Nanobody variants against a Caldicellulosiruptor response regulator receiver protein

The starting design is a nanobody (VHH) that sets all three CDR loops against a response regulator receiver protein from Caldicellulosiruptor. The structures and binding effects described here are model predictions, and experiments might show something different.

Target sequence: MKRIMIVDDSPMIHKLLKKEIEKLGHEVCYCATNGQEAVEKYFELKPDLIFMDVTMPVLEGDAAYNKICEKDKSCKVVFLTAIGDKELLNLSDTSNVVTIIKKPFKGEDIQNAINMAFGGQ

Starting design: EVQLVESGGGVVQPGGSLRLSCAASGFTFRKFLLYWYRQAAGIERELIATINLFGATTYVDSVKGRFTISRDNSENTMYLQMNSLRAEDTGLYYCARLDPRELEPGYWGQGTLVTVSS

Numbering is sequential along each chain and follows no antibody scheme. Residues belong to the binder unless marked as the target's.

In CDR1, K31 forms a salt bridge with target D93 and a backbone hydrogen bond to target T94, while L33 rests on target V98 and T99. In CDR2, N52, A56 and T58 gather around target M116, which lies in a helix, and L53 meets target S95. CDR3 follows a target loop through L88, L89 and T94, and also reaches the target's strand residues F79, T81 and I100. Framework D61 lies near the like charge of target E108.

Each candidate is made from, and compared with, the reference, meaning the best design so far.

1. T58→Y changes a CDR2 threonine that lies against target N112 and M116. The candidate scores far above the starting design and becomes the reference. Y58 keeps both partners, while N52 gains a hydrogen bond to the backbone of target V98 and F54 settles against that same valine. The broad ring probably covers the methionine and the neighbouring helix surface better than a short threonine can.

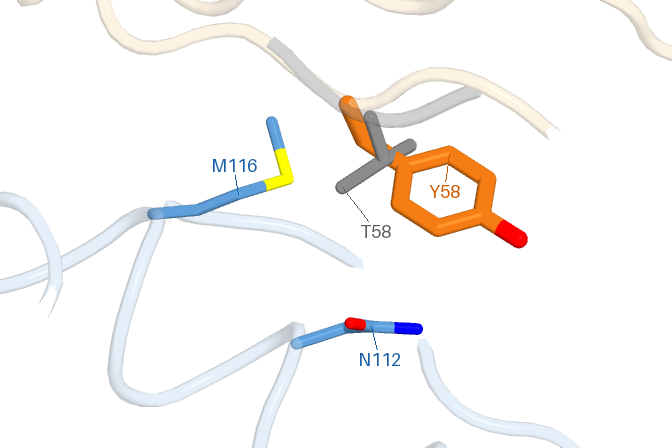
T58→Y beside target N112 and M116, with the old side chain in gray, the new one in orange and target residues in blue. Dashes in these pictures mark polar contacts in a single prediction; some don't hold up in repeat predictions, and the text doesn't count them.

2. L103→Q replaces the CDR3 leucine that contacts target F79, T81, L89 and I100. The substitution is predicted to be strongly deleterious and is not kept. The nanobody can no longer be placed reliably on the target, so its new contacts are unknown. A polar amide is likely a poor match for this largely hydrophobic patch, where it would shed water and find few hydrogen bond partners.

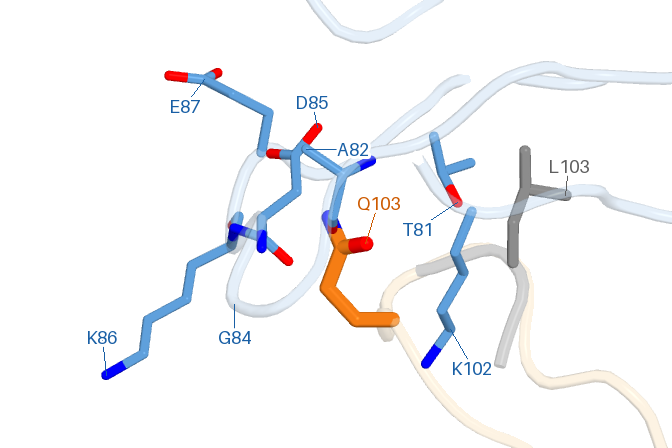
L103→Q laid onto the reference pose, with target T81, K86, E87 and K102 among the residues drawn.

3. F32→T and A56→W alter a CDR1 residue touching target T94 and a CDR2 residue touching target M116. The modelled interface deteriorates sharply, and the reference stands. T32 only grazes target T94, while W56 spans target M116 and G119. L98 and R101 pick up contacts, but the K31 salt bridge is lost and F54 leaves target V98. Losing the ring at 32, crowding at 56, or both could be responsible.

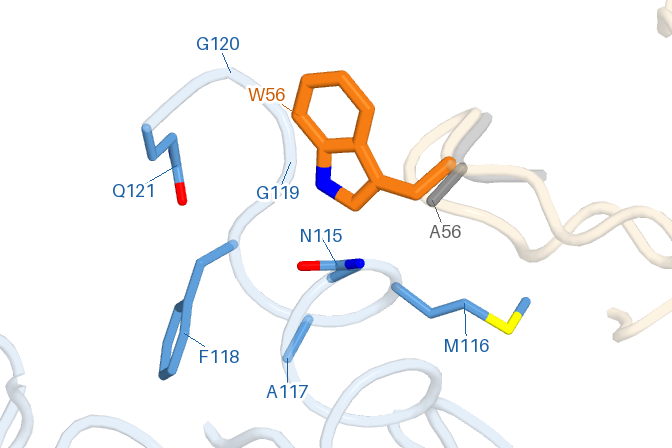
A56→W beside the target stretch from N115 to Q121, including M116 and G119.

4. A56→G trims the alanine on target M116, and E102→R reverses the charge of a CDR3 residue on target L88. Together they are predicted to boost binding, and both enter the reference. G56 hardly reaches target M116, R102 stays on target L88, and F54 gains target N96, although E104 loses a salt bridge with target K102. Glycine may let CDR2 settle more easily, or arginine may suit its surroundings better; the two effects cannot be separated.

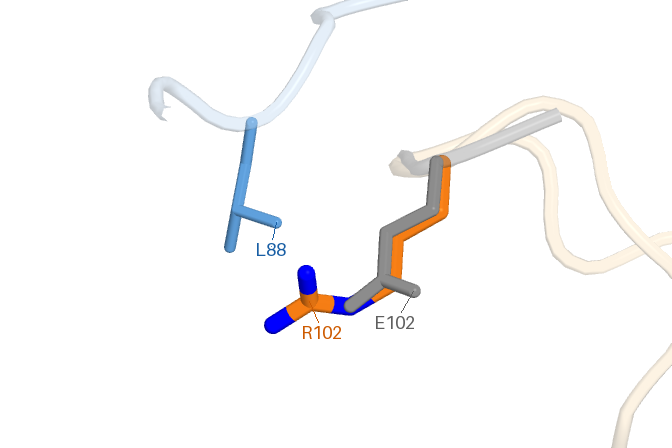
E102→R next to target L88.

5. Y58→F removes the hydroxyl from the ring lying on target N112 and M116. The change is predicted to be neutral, so tyrosine stays. F58 touches the same residues, which suggests that the aromatic ring does the work here and the hydroxyl adds little.

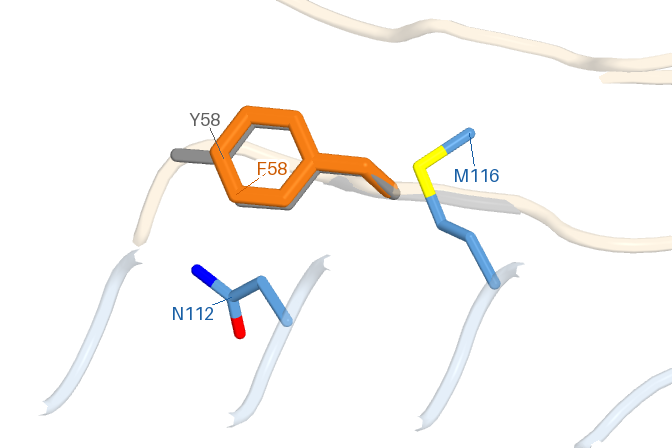
Y58→F with target N112 and M116.

6. N52→Y and Y58→Q both fall in CDR2. N52 hydrogen bonds to the backbone of target V98 and M116 and leans on the methionine, while Y58 covers target N112 and M116. This candidate scores far below the reference and is set aside. No dependable binding arrangement emerges. Tyrosine may be too large for the space at 52, and glutamine gives up the ring at 58, but neither can be blamed individually.

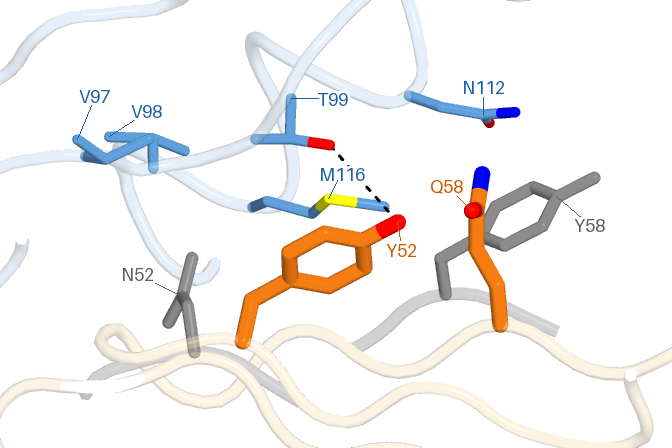
N52→Y and Y58→Q near target V97, V98, T99, N112 and M116.

7. T57→I changes a CDR2 threonine in marginal contact with target M116. The candidate scores level with the reference, and T57 is retained. I57 reaches Q121, the last residue of the target sequence. Chain ends are often mobile, which may be why this contact brings no clear benefit.

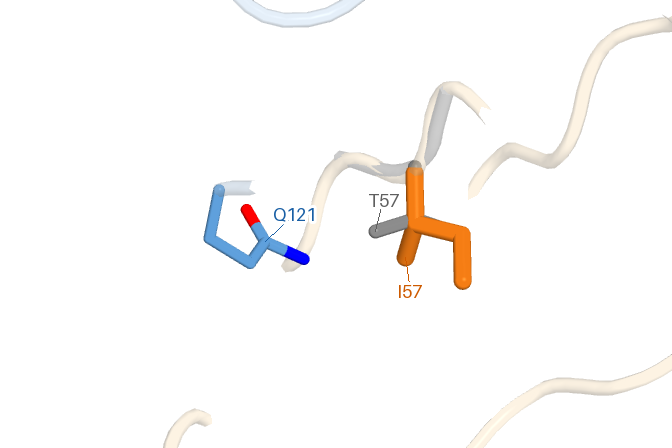
T57→I beside target Q121.

8. L33→F enlarges the CDR1 side chain resting on target V98 and T99. It is predicted to diminish binding, and leucine stays. F33 keeps both partners and adds target M116, but F32 parts from target T94, T50 from target M116, and L98 from target I100. The larger, more rigid ring seems to make room for itself at its neighbours' expense.

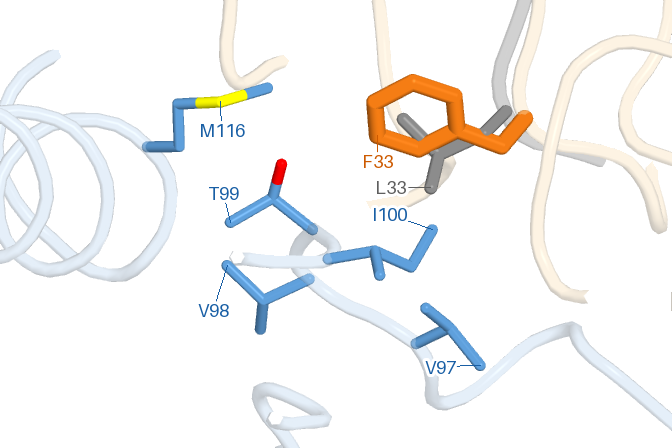
L33→F among target V97, V98, T99, I100 and M116.

9. F32→Y adds a hydroxyl to the CDR1 ring on target T94, and F54→R replaces the CDR2 ring on target K76, N96 and V98. The modelled interface deteriorates, so neither is kept. Y32 still meets target T94, but R54 retains only target K76, and P100 loses target L91. Arginine is the likelier cause, since it gives up packing and puts a positive charge beside a lysine, though Y32 may contribute.

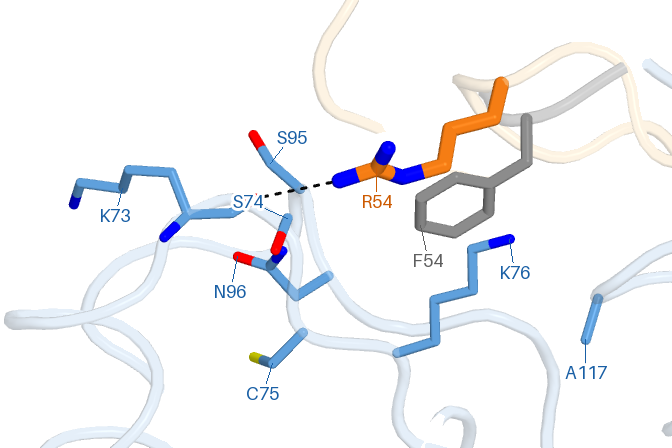
F54→R with nearby target residues including C75, K76, S95 and N96.

10. L53→F and F54→Y change adjacent CDR2 residues, the first touching target S95 and the second target K76, N96 and V98. The pair is predicted to be neutral and is not carried forward. F53 remains on target S95. Y54 lies against target K76 and V98 and hydrogen bonds to target N96 and the backbone of target C75. K31 adds packing on target D93 and a main-chain hydrogen bond with target S95. The new bonds may only repay the cost of displacing water, or the substitutions may offset each other.

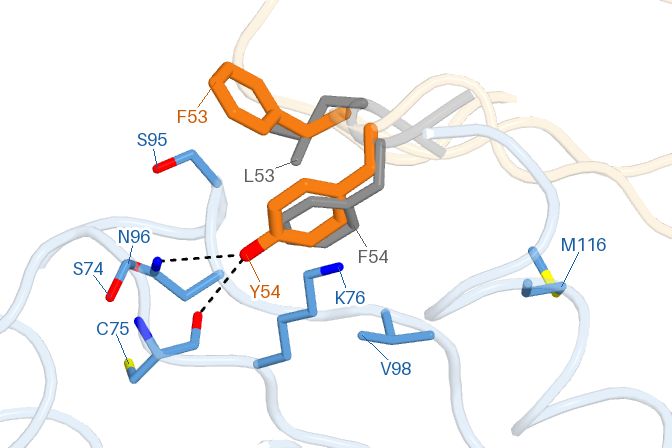
L53→F and F54→Y near target C75, K76, S95, N96 and V98.

11. N52→G removes the CDR2 side chain that hydrogen bonds to the backbone of target V98 and M116. Predicted binding is essentially unchanged, and the reference keeps N52. Glycine makes only a glancing contact with target M116, and P100 loses target L91. The asparagine's bonds apparently bring little net gain, or added loop freedom makes up for them.

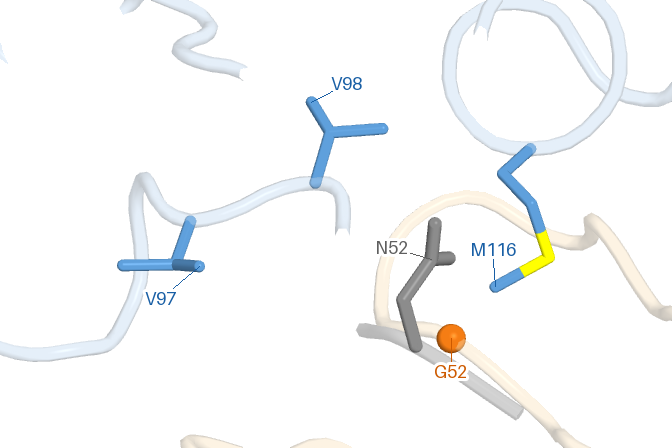
N52→G beside target V97, V98 and M116.

12. F54→E puts an acid in place of the CDR2 ring on target K76, N96 and V98. The candidate scores below the reference and is dropped. E54 forms a salt bridge with target K76, but the ring's packing is gone, as is the contact of P100 with target L91. A charge pair here seems to be worth less than aromatic coverage of the valine and the lysine's aliphatic stem.

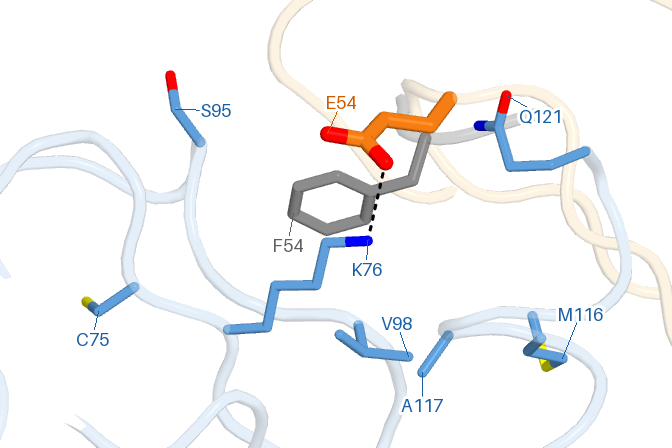
F54→E with surrounding target residues including C75, K76, S95 and V98.

13. Y35→I replaces a CDR1 tyrosine that only brushes target I100. The substitution is predicted to diminish binding greatly, and Y35 stays. I35 makes no lasting contact with the target. So small a change in contacts does not explain the result; the tyrosine may instead support the nanobody's own binding loops.

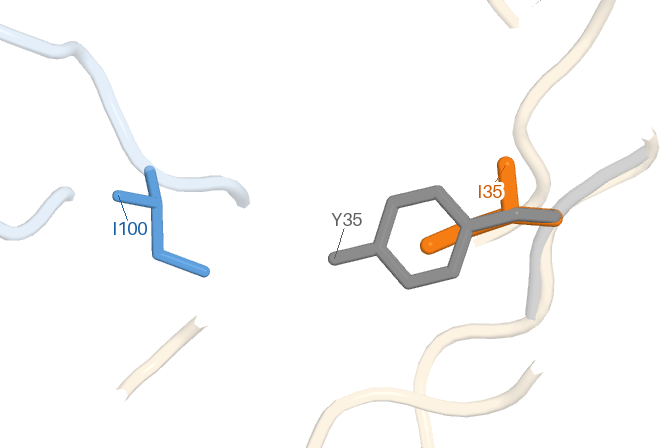
Y35→I near target I100.

14. K31→S shortens the CDR1 lysine that pairs with target D93 and bonds through its backbone to target T94, while G56→K adds a side chain where CDR2 skims target M116. The combination is predicted to be strongly deleterious and is discarded. S31 keeps the backbone bond but has no salt bridge, K56 lies on target M116 and G119, and F54 loses target N96. As in candidate 3, a lost salt bridge coincides with bulk at 56, and either could matter.

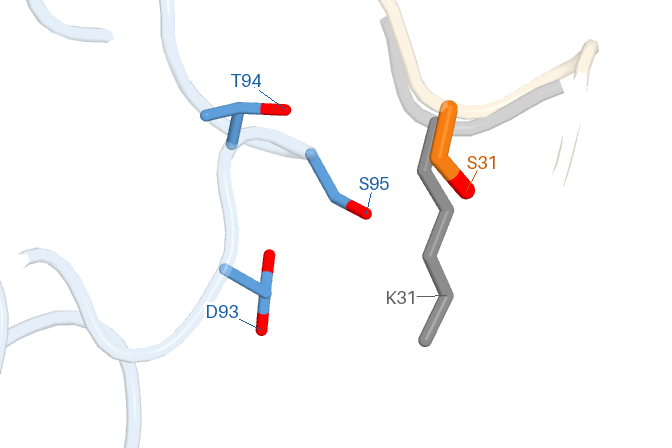
K31→S beside target D93, T94 and S95.

15. Y35→T puts a small polar residue in place of the tyrosine at the fringe of target I100. The modelled interface deteriorates, and the reference is unchanged. T35 has no persistent target contact. Polar and nonpolar branched side chains both fall short, which fits a structural role for tyrosine, though the contacts do not show why threonine costs less than isoleucine.

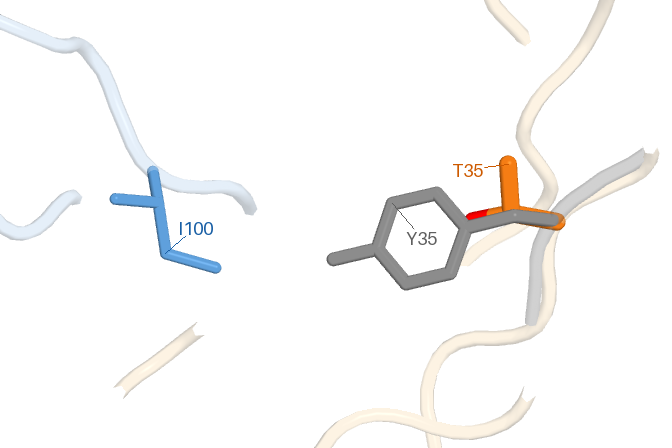
Y35→T near target I100.

16. L53→P replaces the CDR2 leucine on target S95. The substitution is predicted to be beneficial, and the candidate becomes the reference. P53 stays on target S95, while K31 gains packing on target D93 and a main-chain hydrogen bond with target S95. Those K31 contacts also appear in neutral candidate 10, so they are unlikely to be the whole reason. Proline may hold CDR2 in a shape that fits the target.

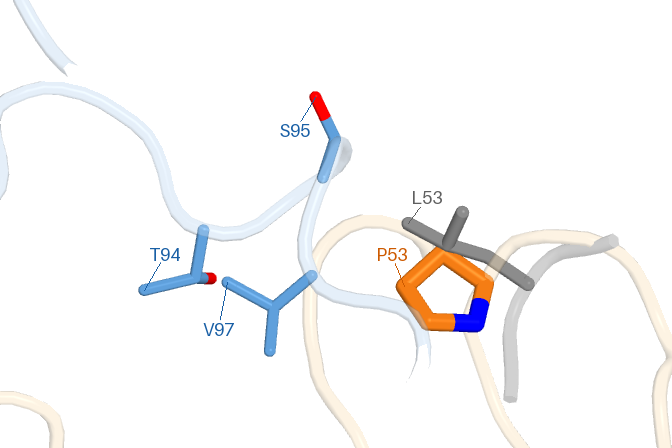
L53→P with target T94, S95 and V97.

The best design overall is candidate 16, carrying L53→P, A56→G, T58→Y and E102→R. It scores far above the starting design, and its interface is predicted with confidence.

Final design: EVQLVESGGGVVQPGGSLRLSCAASGFTFRKFLLYWYRQAAGIERELIATINPFGGTYYVDSVKGRFTISRDNSENTMYLQMNSLRAEDTGLYYCARLDPRRLEPGYWGQGTLVTVSS

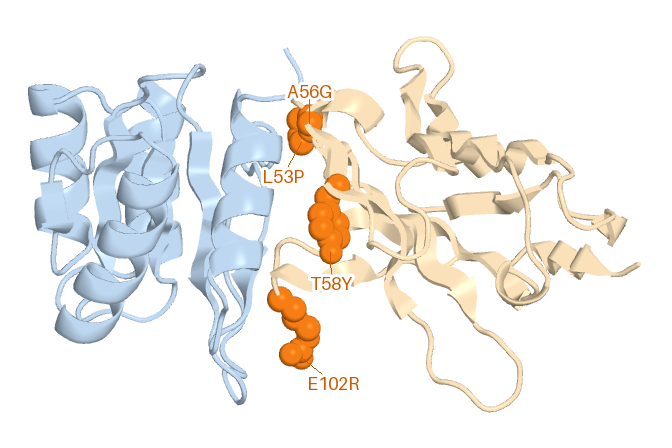
The final complex, with the target in pale blue, the binder in pale orange and side chains that differ from the start as orange spheres.

Against this target, the predictions favor well-fitted hydrophobic and aromatic side chains. They prefer leucine at 103 against target F79, T81, L89 and I100, and leucine at 33 against target V97 to T99. An aromatic ring suits position 58, over target N112 and M116, and another suits position 54, beside target K76 and V98. Tyrosine is favored at 35 despite its scant contact, as is proline at 53. Glycine at 56 and arginine at 102 are supported only as a pair, and the case for K31 opposite target D93 also rests on combined substitutions. Position 52 tolerates glycine, and 57 tolerates isoleucine.

The predictions argue against a polar residue at 103, a larger one at 33, a small branched one at 35 and a charge at 54. Less certainly, they disfavor bulk at 52 or 56 and loss of the ring at 32. An added hydrogen bond or salt bridge does not by itself ensure better predicted binding, particularly when packing is given up to make it.